User: The target is FMN reductase (NADPH).

Target sequence: MPKLLALTGSPSAQSRTAVVADHVLRRLSHSGFETAHLAVRDLPAADLLAARRGEPEIRRALEAVAEADGLVIATPVYKASYTGLLKAFLDLLPQDGLAGKTILPLATGGSLAHVLTIDYALRPVLAALGARHVTAGRFVLDSSVERGAGPDRLRPEAELDLYQAVDEFSDALRVSGAAALSPAP

Starting minibinder: GGEVLAVLERLFRHKKTGALLLVIFAAVPNPDDPDAYDVEIWGFDVATGELALVYRQPGVPFSVPKRAALRRRADATERILRFYHFELIAERS

Co-folded model of the target and the binder:
């Protein structure tokens, strides 16, 4: 049974990025995958920024990535890019630390002006870490995430679109995903 | 900002939501090298009016024709946006 890990780069526990990641994990869990969520904000900040790979919480996080067959990497867009918080964790991965993994990249933001962030900012870093099976992913508008007194929801069109990307990711996992990569920019 | 040496604009529509995204490809002077230009890619969200720089390729030598450089980026961007279910509906330069 493939192990799947969502890796989220938002500094806020109440971020729309976390809502999107949770929706993805629920669909994957219903499809029978073993799922877990690693929020980088939960790691001890001083150890993370000092690159203390041996500290227990940092070591466990790196081991979780190493053991995962697939990753859902989700980030809000900050300054045309993924967050610095996410990068601080990615910097701790070993050389080729994403080799052999199937990856679903997700970005959230307040404007469609940032829809290309995955391809122009995130995907090159993933490739440098050895990723060869990165699916198309999705940019999700913050306005598609409805927050209120009840459970957080996605607007129906955004949810269906996101689930298409999740299903493509699931299919890529089953075939070891060689053909699922987006074109380079 | 500043002088624009060439521009190419492409308008995209999301196939499911109808949302409009204008992508602007511009050749601008390189501030550090008078023998080169930069290629910039900007996203413009038509509904909100937000404009943001997405990517900059600095230091393209003037021996590379500006229109060719912009078109190369525009064609690659169109391929990317098709994966996100956008379709090209208009272009101007």
């Amino acid at each position: 049974m493939p192990k799947l890990l969502a890796l989220t780069g938002s500094p806020s526990a109440q971020s729309r990025t976390a809502v999107v990641a949770d929706h993805v994990l629920r669909r994957l869990s219903h499809s029978g995958f073993e799922t877990a969520h690693l929020a980088v904000r939960d790691l001890p900040a001083a150890d993370l920024l000092a690159a203390r790979r041996g500290e227990p919480e940092i070591r466990r996080a790196l081991e979780a990535v190493a053991e995962a067959d697939g990753l859902v990497i989700a980030t809000p867009v900050y300054k045309a890019s993924y967050t610095g918080l996410l990068k601080a964790f990615l910097d701790l991965l070993p050389q080729d630390g994403l080799a052999g993994k199937t990856i679903l990249p997700l970005a959230t933001g307040g404007s469609l002006a940032h829809v290309l962030t995955i391809d122009y900012a995130l995907r090159p870093v993933l490739a440098a870490l050895g990723a060869r099976h990165v699916t198309a992913g999705r940019f999700v508008l913050d306005s598609s995430v409805e927050r209120g007194a009840g459970p957080d929801r996605l607007r129906p069109e955004a949810e269906l679109d996101l689930y298409q990307a999740v299903d493509e990711f699931s299919d890529a996992l089953r075939v070891s995903g060689a053909a699922a990569l987006s074109p380079a920019p | 900002g500043g002088e624009v040496l060439a521009v190419l604009e492409r308008l995209f529509r999301h196939k499911k939501t109808g949302a409009l995204l204008l992508v602007i490809f511009a050749a601008v002077p390189n501030p550090d090298d008078p023998d080169a230009y930069d290629v910039e890619i900007w996203g413009f969200d038509v509904a909100t009016g937000e404009l943001a720089l997405v990517y900059r390729q600095p230091g393209v030598p003037f021996s590379v024709p500006k229109r060719a450089a912009l078109r190369r980026r525009a064609d690659a961007t169109e391929r990317i946006l098709r994966f996100y279910h956008f379709e090209l509906i208009a272009e101007r330069s």

Reply: All structures and binding effects discussed here come from calculation rather than experiment.

User: What does E50→S/F83→L do to the binder?

Reply: E50, in a binder loop, rests against target S111, and F83, on the binder's helix, contacts target A136. Predicted affinity stays about the same, so the starting design remains the reference. S50 hydrogen-bonds to S111, L83 still reaches A136, and binder K16 picks up target D161. The smaller side chains seem to be an even trade.

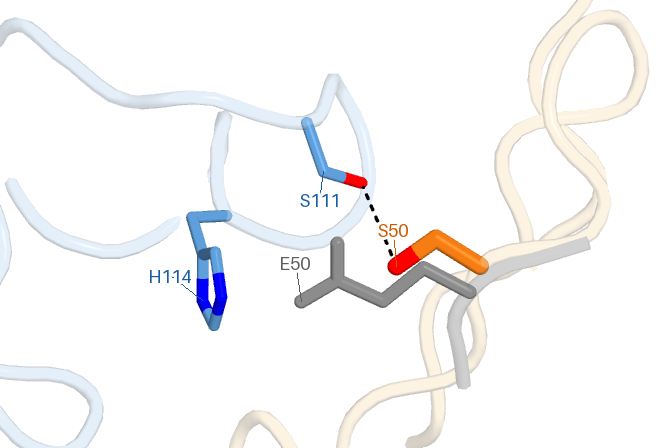
E50→S is shown near target S111 and H114, with the old side chain gray, the new one orange and target residues blue. Dashes in these pictures mark polar contacts in a single prediction; a bond that most other predictions lack is treated as absent in the text.

User: What about F83→R?

Reply: This puts a positive charge in place of the ring lying against target A136. The edit is predicted to strengthen binding, and the variant becomes the reference. R83 keeps the A136 contact and forms a salt bridge with target D119. That pairing, which neither phenylalanine nor leucine can offer, probably outweighs repulsion from nearby target R123.

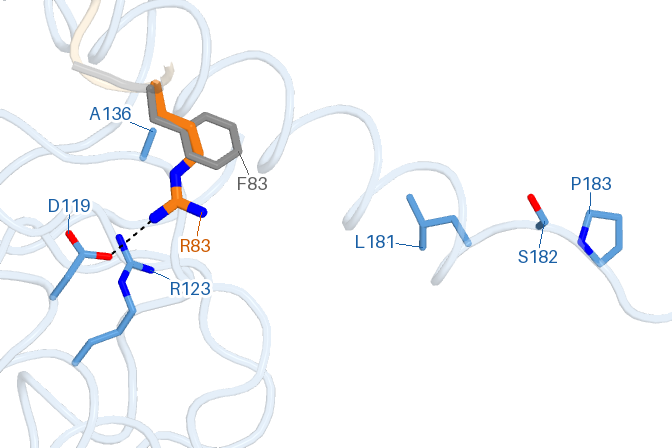
F83→R is shown with target residues including D119, R123 and A136.

User: And adding G43→A/A76→Y?

Reply: G43, in the binder's third strand, only grazes target A113, while A76 on the helix has no lasting target contact. Computed binding goes up, and both edits join the reference. The new methyl group at 43 sits against A113, and Y76 meets target Y120, although binder T17 and H85 lose their contacts with target E157 and Q164, respectively. Filling spare room at the interface is a plausible explanation, but neither edit can be credited separately.

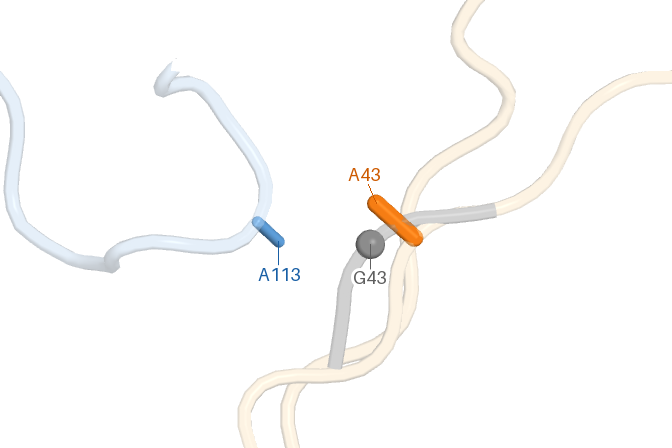
G43→A is shown beside target A113.

User: How does D45→I fare?

Reply: D45, also in the third strand, hydrogen-bonds to target S111 and the backbone of target L112, and leans on L112 as well. Predicted affinity decreases sharply, so the reference keeps D45. Isoleucine touches target L112 and A113, but its side chain cannot make hydrogen bonds. Binder L21 and E50 lose their target contacts, and binder Y84 trades target D119 for V115 and R138. The aspartate likely anchors this pose in a way that nonpolar contact cannot replace.

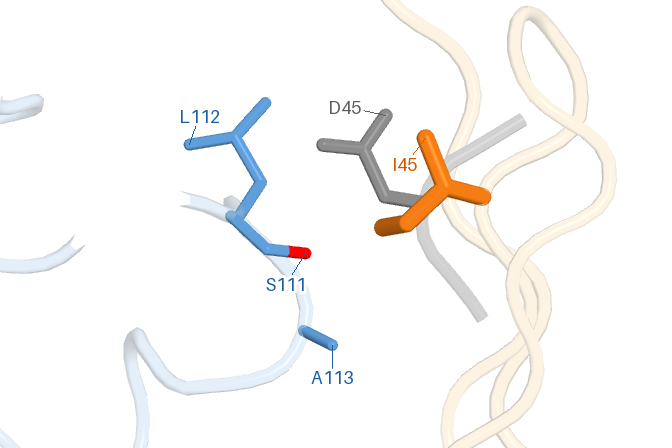
D45→I is shown with target S111, L112 and A113.

User: What happens with L21→F/R73→A?

Reply: L21, in the second strand, lies against target L112, and R73 on the helix just brushes target Y120. The calculation strongly disfavors the pair, and it is dropped. F21 reaches target L112, A113 and V115, A73 still skims Y120, and binder Y84 exchanges target D119 for R138. The bulkier ring might disturb the fit, or the arginine might matter more than its light contact suggests. The contacts do not settle it.

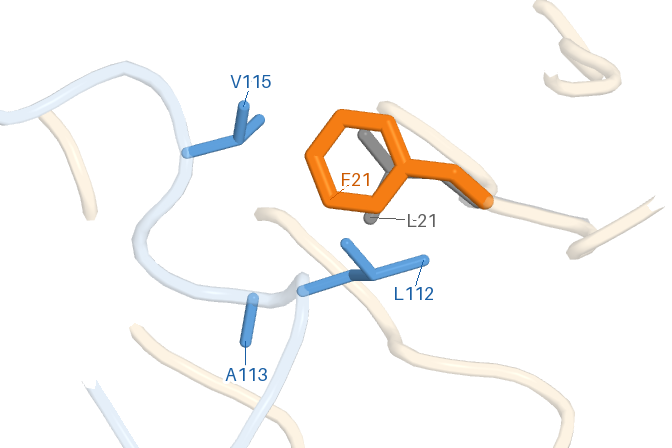
L21→F is shown with target L112, A113 and V115.

User: What about A19→L/V54→S?

Reply: A19, in the second strand, is just within reach of target L112. V54, in the fourth, sits against L116 and Y120 on the target's helix. Predicted affinity increases greatly, making this variant the reference. Yet L19 only grazes target S111, L112 and A113, and S54 has no stable contact.

The binder settles into a shifted pose. Its H14 now meets target L112, its L21 moves from L112 to A113, and its L53 reaches L116. Binder A43 leaves target A113, and binder D45 gives up its hydrogen bond to S111. The gain probably comes from this new seating, though either edit or both could cause it.

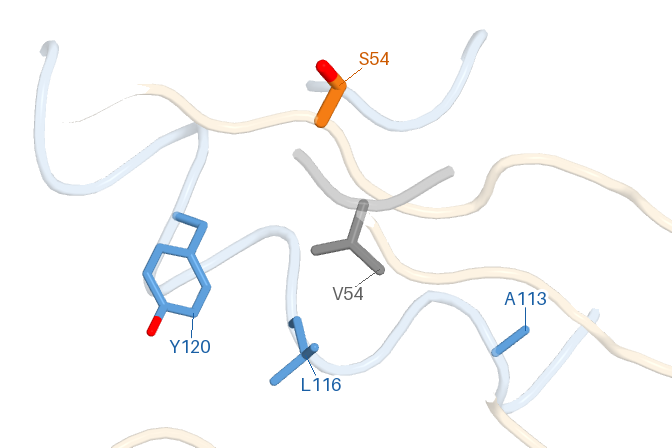
V54→S is shown with target A113, L116 and Y120.

User: How does T48→S/R73→Y compare?

Reply: T48 is a loop residue with no regular target partner, while R73 now rests on target Y120. Computed binding is essentially level, and the reference stands. S48 stays out of contact, and Y73 lies against Y120 with an added hydrogen bond involving the backbone. That bond brings no evident net benefit.

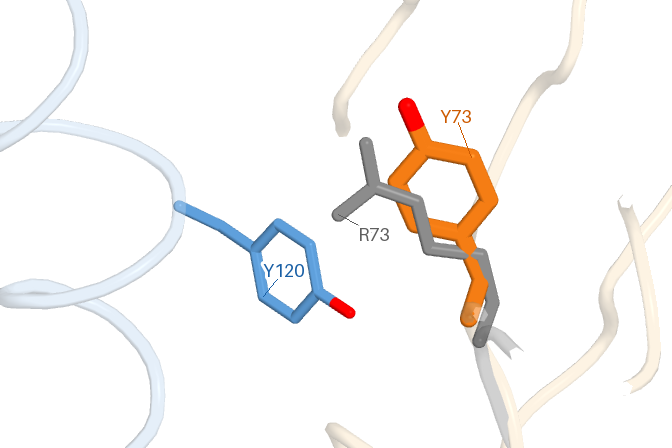
R73→Y is shown beside target Y120.

User: And R73→Y alone?

Reply: The same arginine against target Y120 is replaced, with binder T48 retained. Again predicted affinity hardly moves, so the edit is not kept. Y73 contacts Y120, here without the hydrogen bond. An aromatic ring and the long arginine side chain apparently cover this surface about equally well.

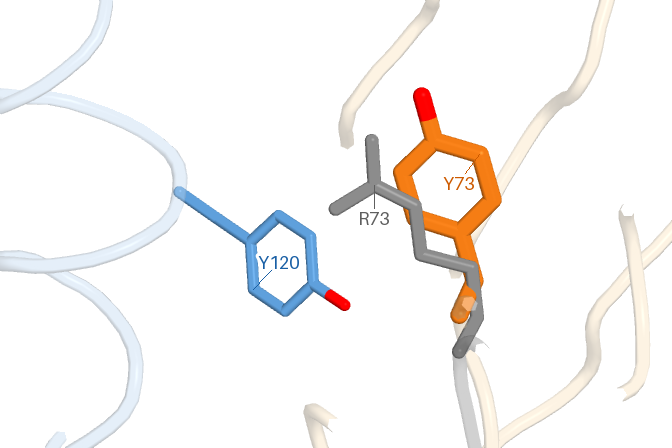
The single edit R73→Y is shown with target Y120.

User: What does I80→H/Y84→F do?

Reply: Both are on the binder's helix. I80 presses against target L116 and D119. Y84 contacts target V115, R138 and F139, and hydrogen-bonds to the F139 backbone. The pair is predicted to weaken binding substantially, and the reference keeps both original residues.

H80 hydrogen-bonds to D119 but loses L116. F84 keeps the ring's neighbors and adds target G137, but lacks the hydroxyl for the backbone bond. Binder Y76 also loses its hydrogen bond to D119. New contacts, including a salt bridge from binder K16 to target E157, do not compensate. Poorer nonpolar packing and the lost hydrogen bonds are likely costs, although each edit's share is unknown.

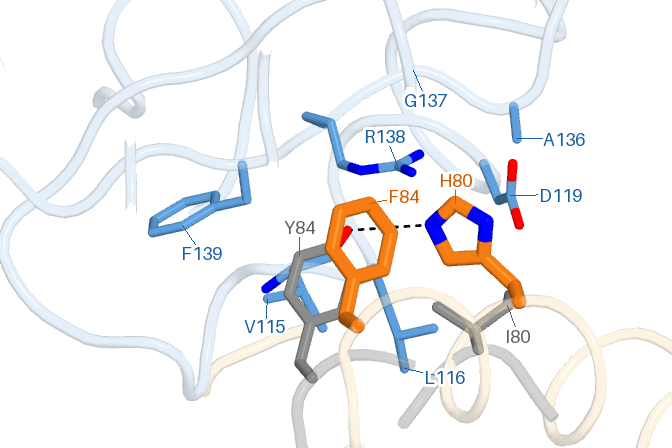
I80→H/Y84→F is shown with target residues including V115, L116, D119, R138 and F139.

User: What about P31→E?

Reply: P31 sits in a binder loop and does not engage the target. The calculation has no real preference, so the reference is unchanged. E31 finds no partner either, which probably leaves its charge with little to do. Packing of binder Y76 on target D119 and binder Y84 on target R138 drops away without apparent cost.

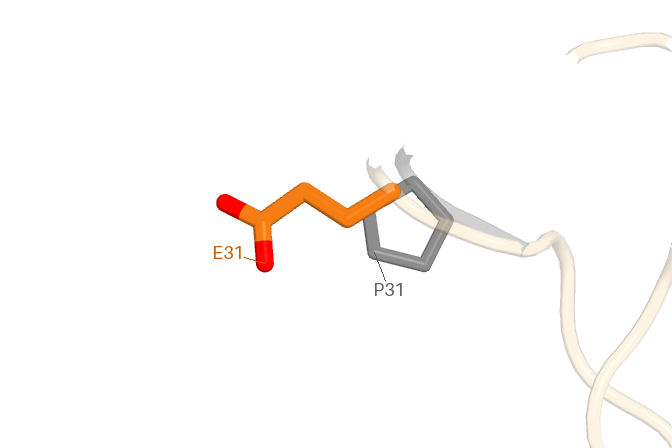
P31→E is shown with no target residue close enough to draw.

User: And the combination A26→L/P31→E?

Reply: A26, in the second strand, lacks a persistent target contact, as does P31. Computed binding holds about steady, and neither edit is carried forward. Both new side chains remain outside the interface, and binder Y76 again loses its packing against target D119. Extra hydrophobic bulk seems to offer little where it cannot reach the target.

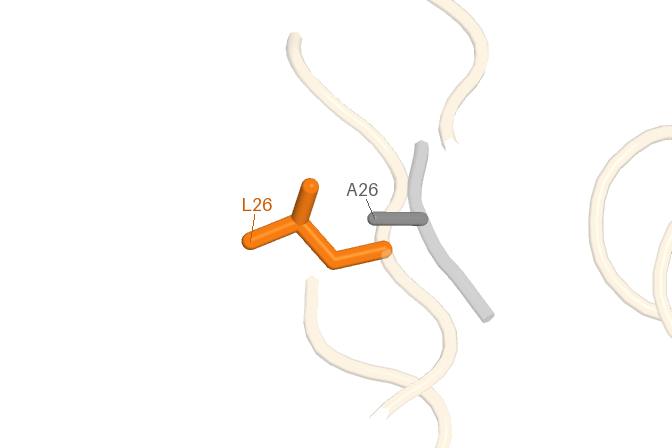
A26→L is shown with no target residue in drawing range.

User: How does Y37→F/R73→Y turn out?

Reply: Y37, in the third strand, has no consistent target contact, and R73 lies on target Y120. Predicted affinity is about that of the reference, which stays in place. F37 remains unengaged, Y73 takes over the Y120 contact, and binder Y76 no longer packs against target D119. This fits the earlier indication that tyrosine is an even swap at 73.

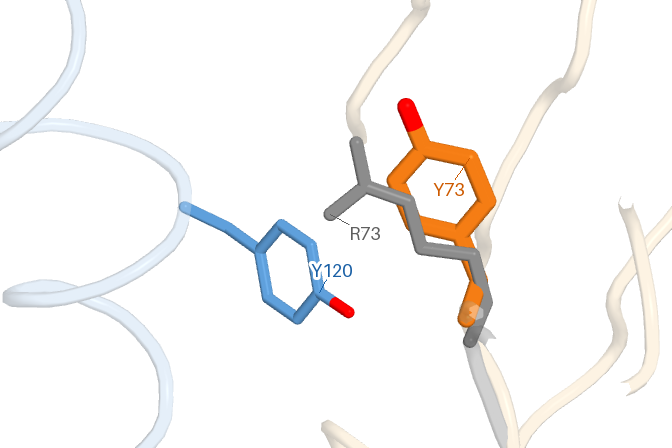
R73→Y from this variant is shown next to target Y120.

User: What happens with P29→A/Q57→K?

Reply: These lie in the second and fourth strands, and neither holds on to the target. The variant is predicted to leave binding much as it is and is not adopted. A29 and K57 make no lasting contacts, so the added positive charge presumably has nothing to pair with across the interface.

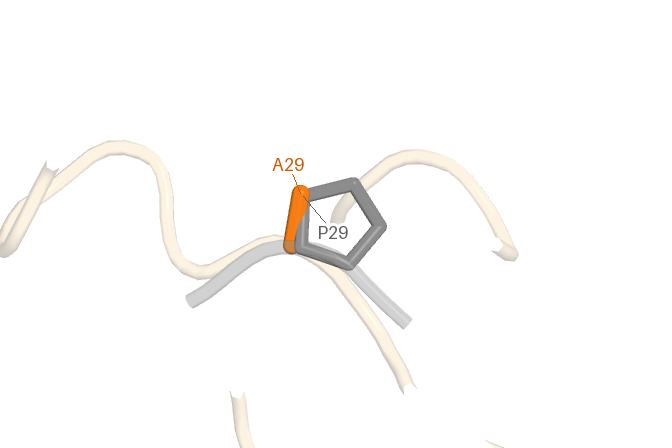
P29→A is shown with no target residue near enough to include.

User: And P29→A by itself?

Reply: This removes only the proline, which has no steady partner on the target. Computed binding is again about unchanged, as is the alanine's lack of contact, and the reference stays. That suggests the previous pair is not hiding large opposing effects.

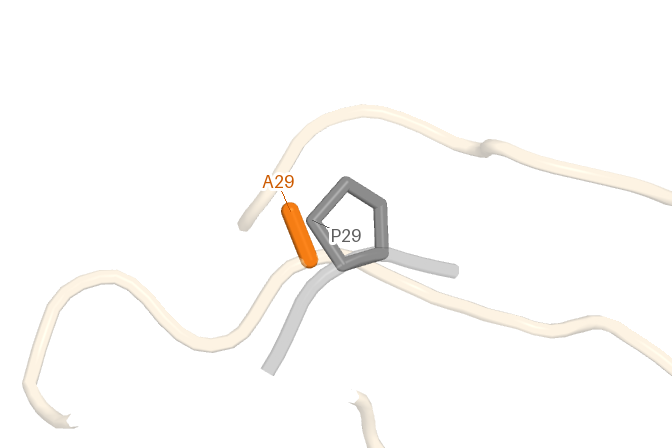
The single edit P29→A is shown with no target residue in range.

User: What about F12→Y/R73→F?

Reply: F12, in the first strand, is outside the contact surface, while R73 touches target Y120. The calculation treats the pair as roughly neutral, and the reference is retained. Y12 gains no target partner. F73 rests against Y120 and makes a backbone hydrogen bond to it, so position 73 appears to accept several large side chains.

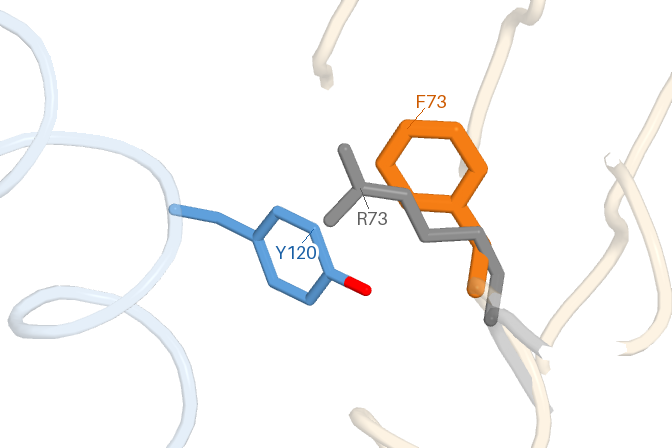
R73→F is shown beside target Y120.

User: Which design comes out best overall?

Reply: It is the variant carrying A19→L/G43→A/V54→S/A76→Y/F83→R. Its predicted binding is far stronger than the starting design's, and its interface is modelled with confidence.

Final sequence: GGEVLAVLERLFRHKKTGLLLLVIFAAVPNPDDPDAYDVEIWAFDVATGELALSYRQPGVPFSVPKRAALRRRADYTERILRRYHFELIAERS

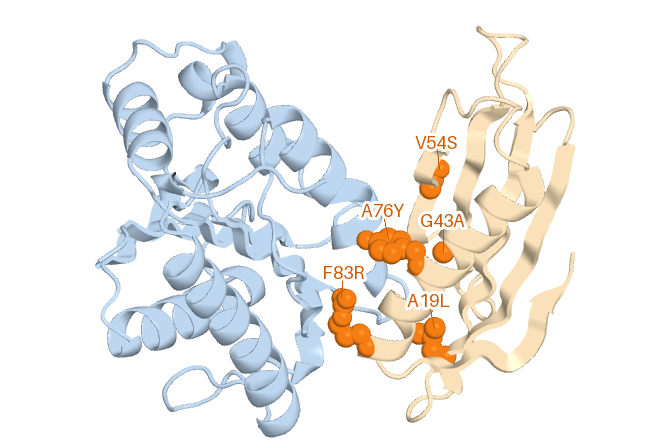
The whole final complex is shown with the target pale blue, the binder pale orange and side chains that differ from the start as orange spheres.

User: What does this target want from a binder?

Reply: The predictions favor nonpolar coverage of target L116 and Y120, supported by well-placed hydrogen bonds. Binder L53, T77, I80 and L81 cover L116, while I41, L53, Y55, R73 and Y76 surround Y120. Binder H14, F86, L21 and A52 meet the target loop at L112 and A113. Hydrogen bonds link binder Y76 to target D119, T77 to Y120, Y84 to the F139 backbone, and A52 to H114 through a backbone group.

The calculation favors alanine at 43 together with tyrosine at 76, and leucine at 19 together with serine at 54. It also prefers arginine at 83, although the D119 salt bridge belongs to the earlier pose, and R83 ends up near the like-charged target R138. Position 73 tolerates arginine or an aromatic ring, and the edits away from the interface make little predicted difference.

The predictions argue against combining a polar residue at 80 with loss of the hydroxyl at 84. In the earlier pose, they also disfavor replacing the hydrogen-bonding D45 with isoleucine, and pairing phenylalanine at 21 with alanine at 73. Each of those variants gains contacts while computed binding goes down, so new contacts need to be weighed against the ones they displace.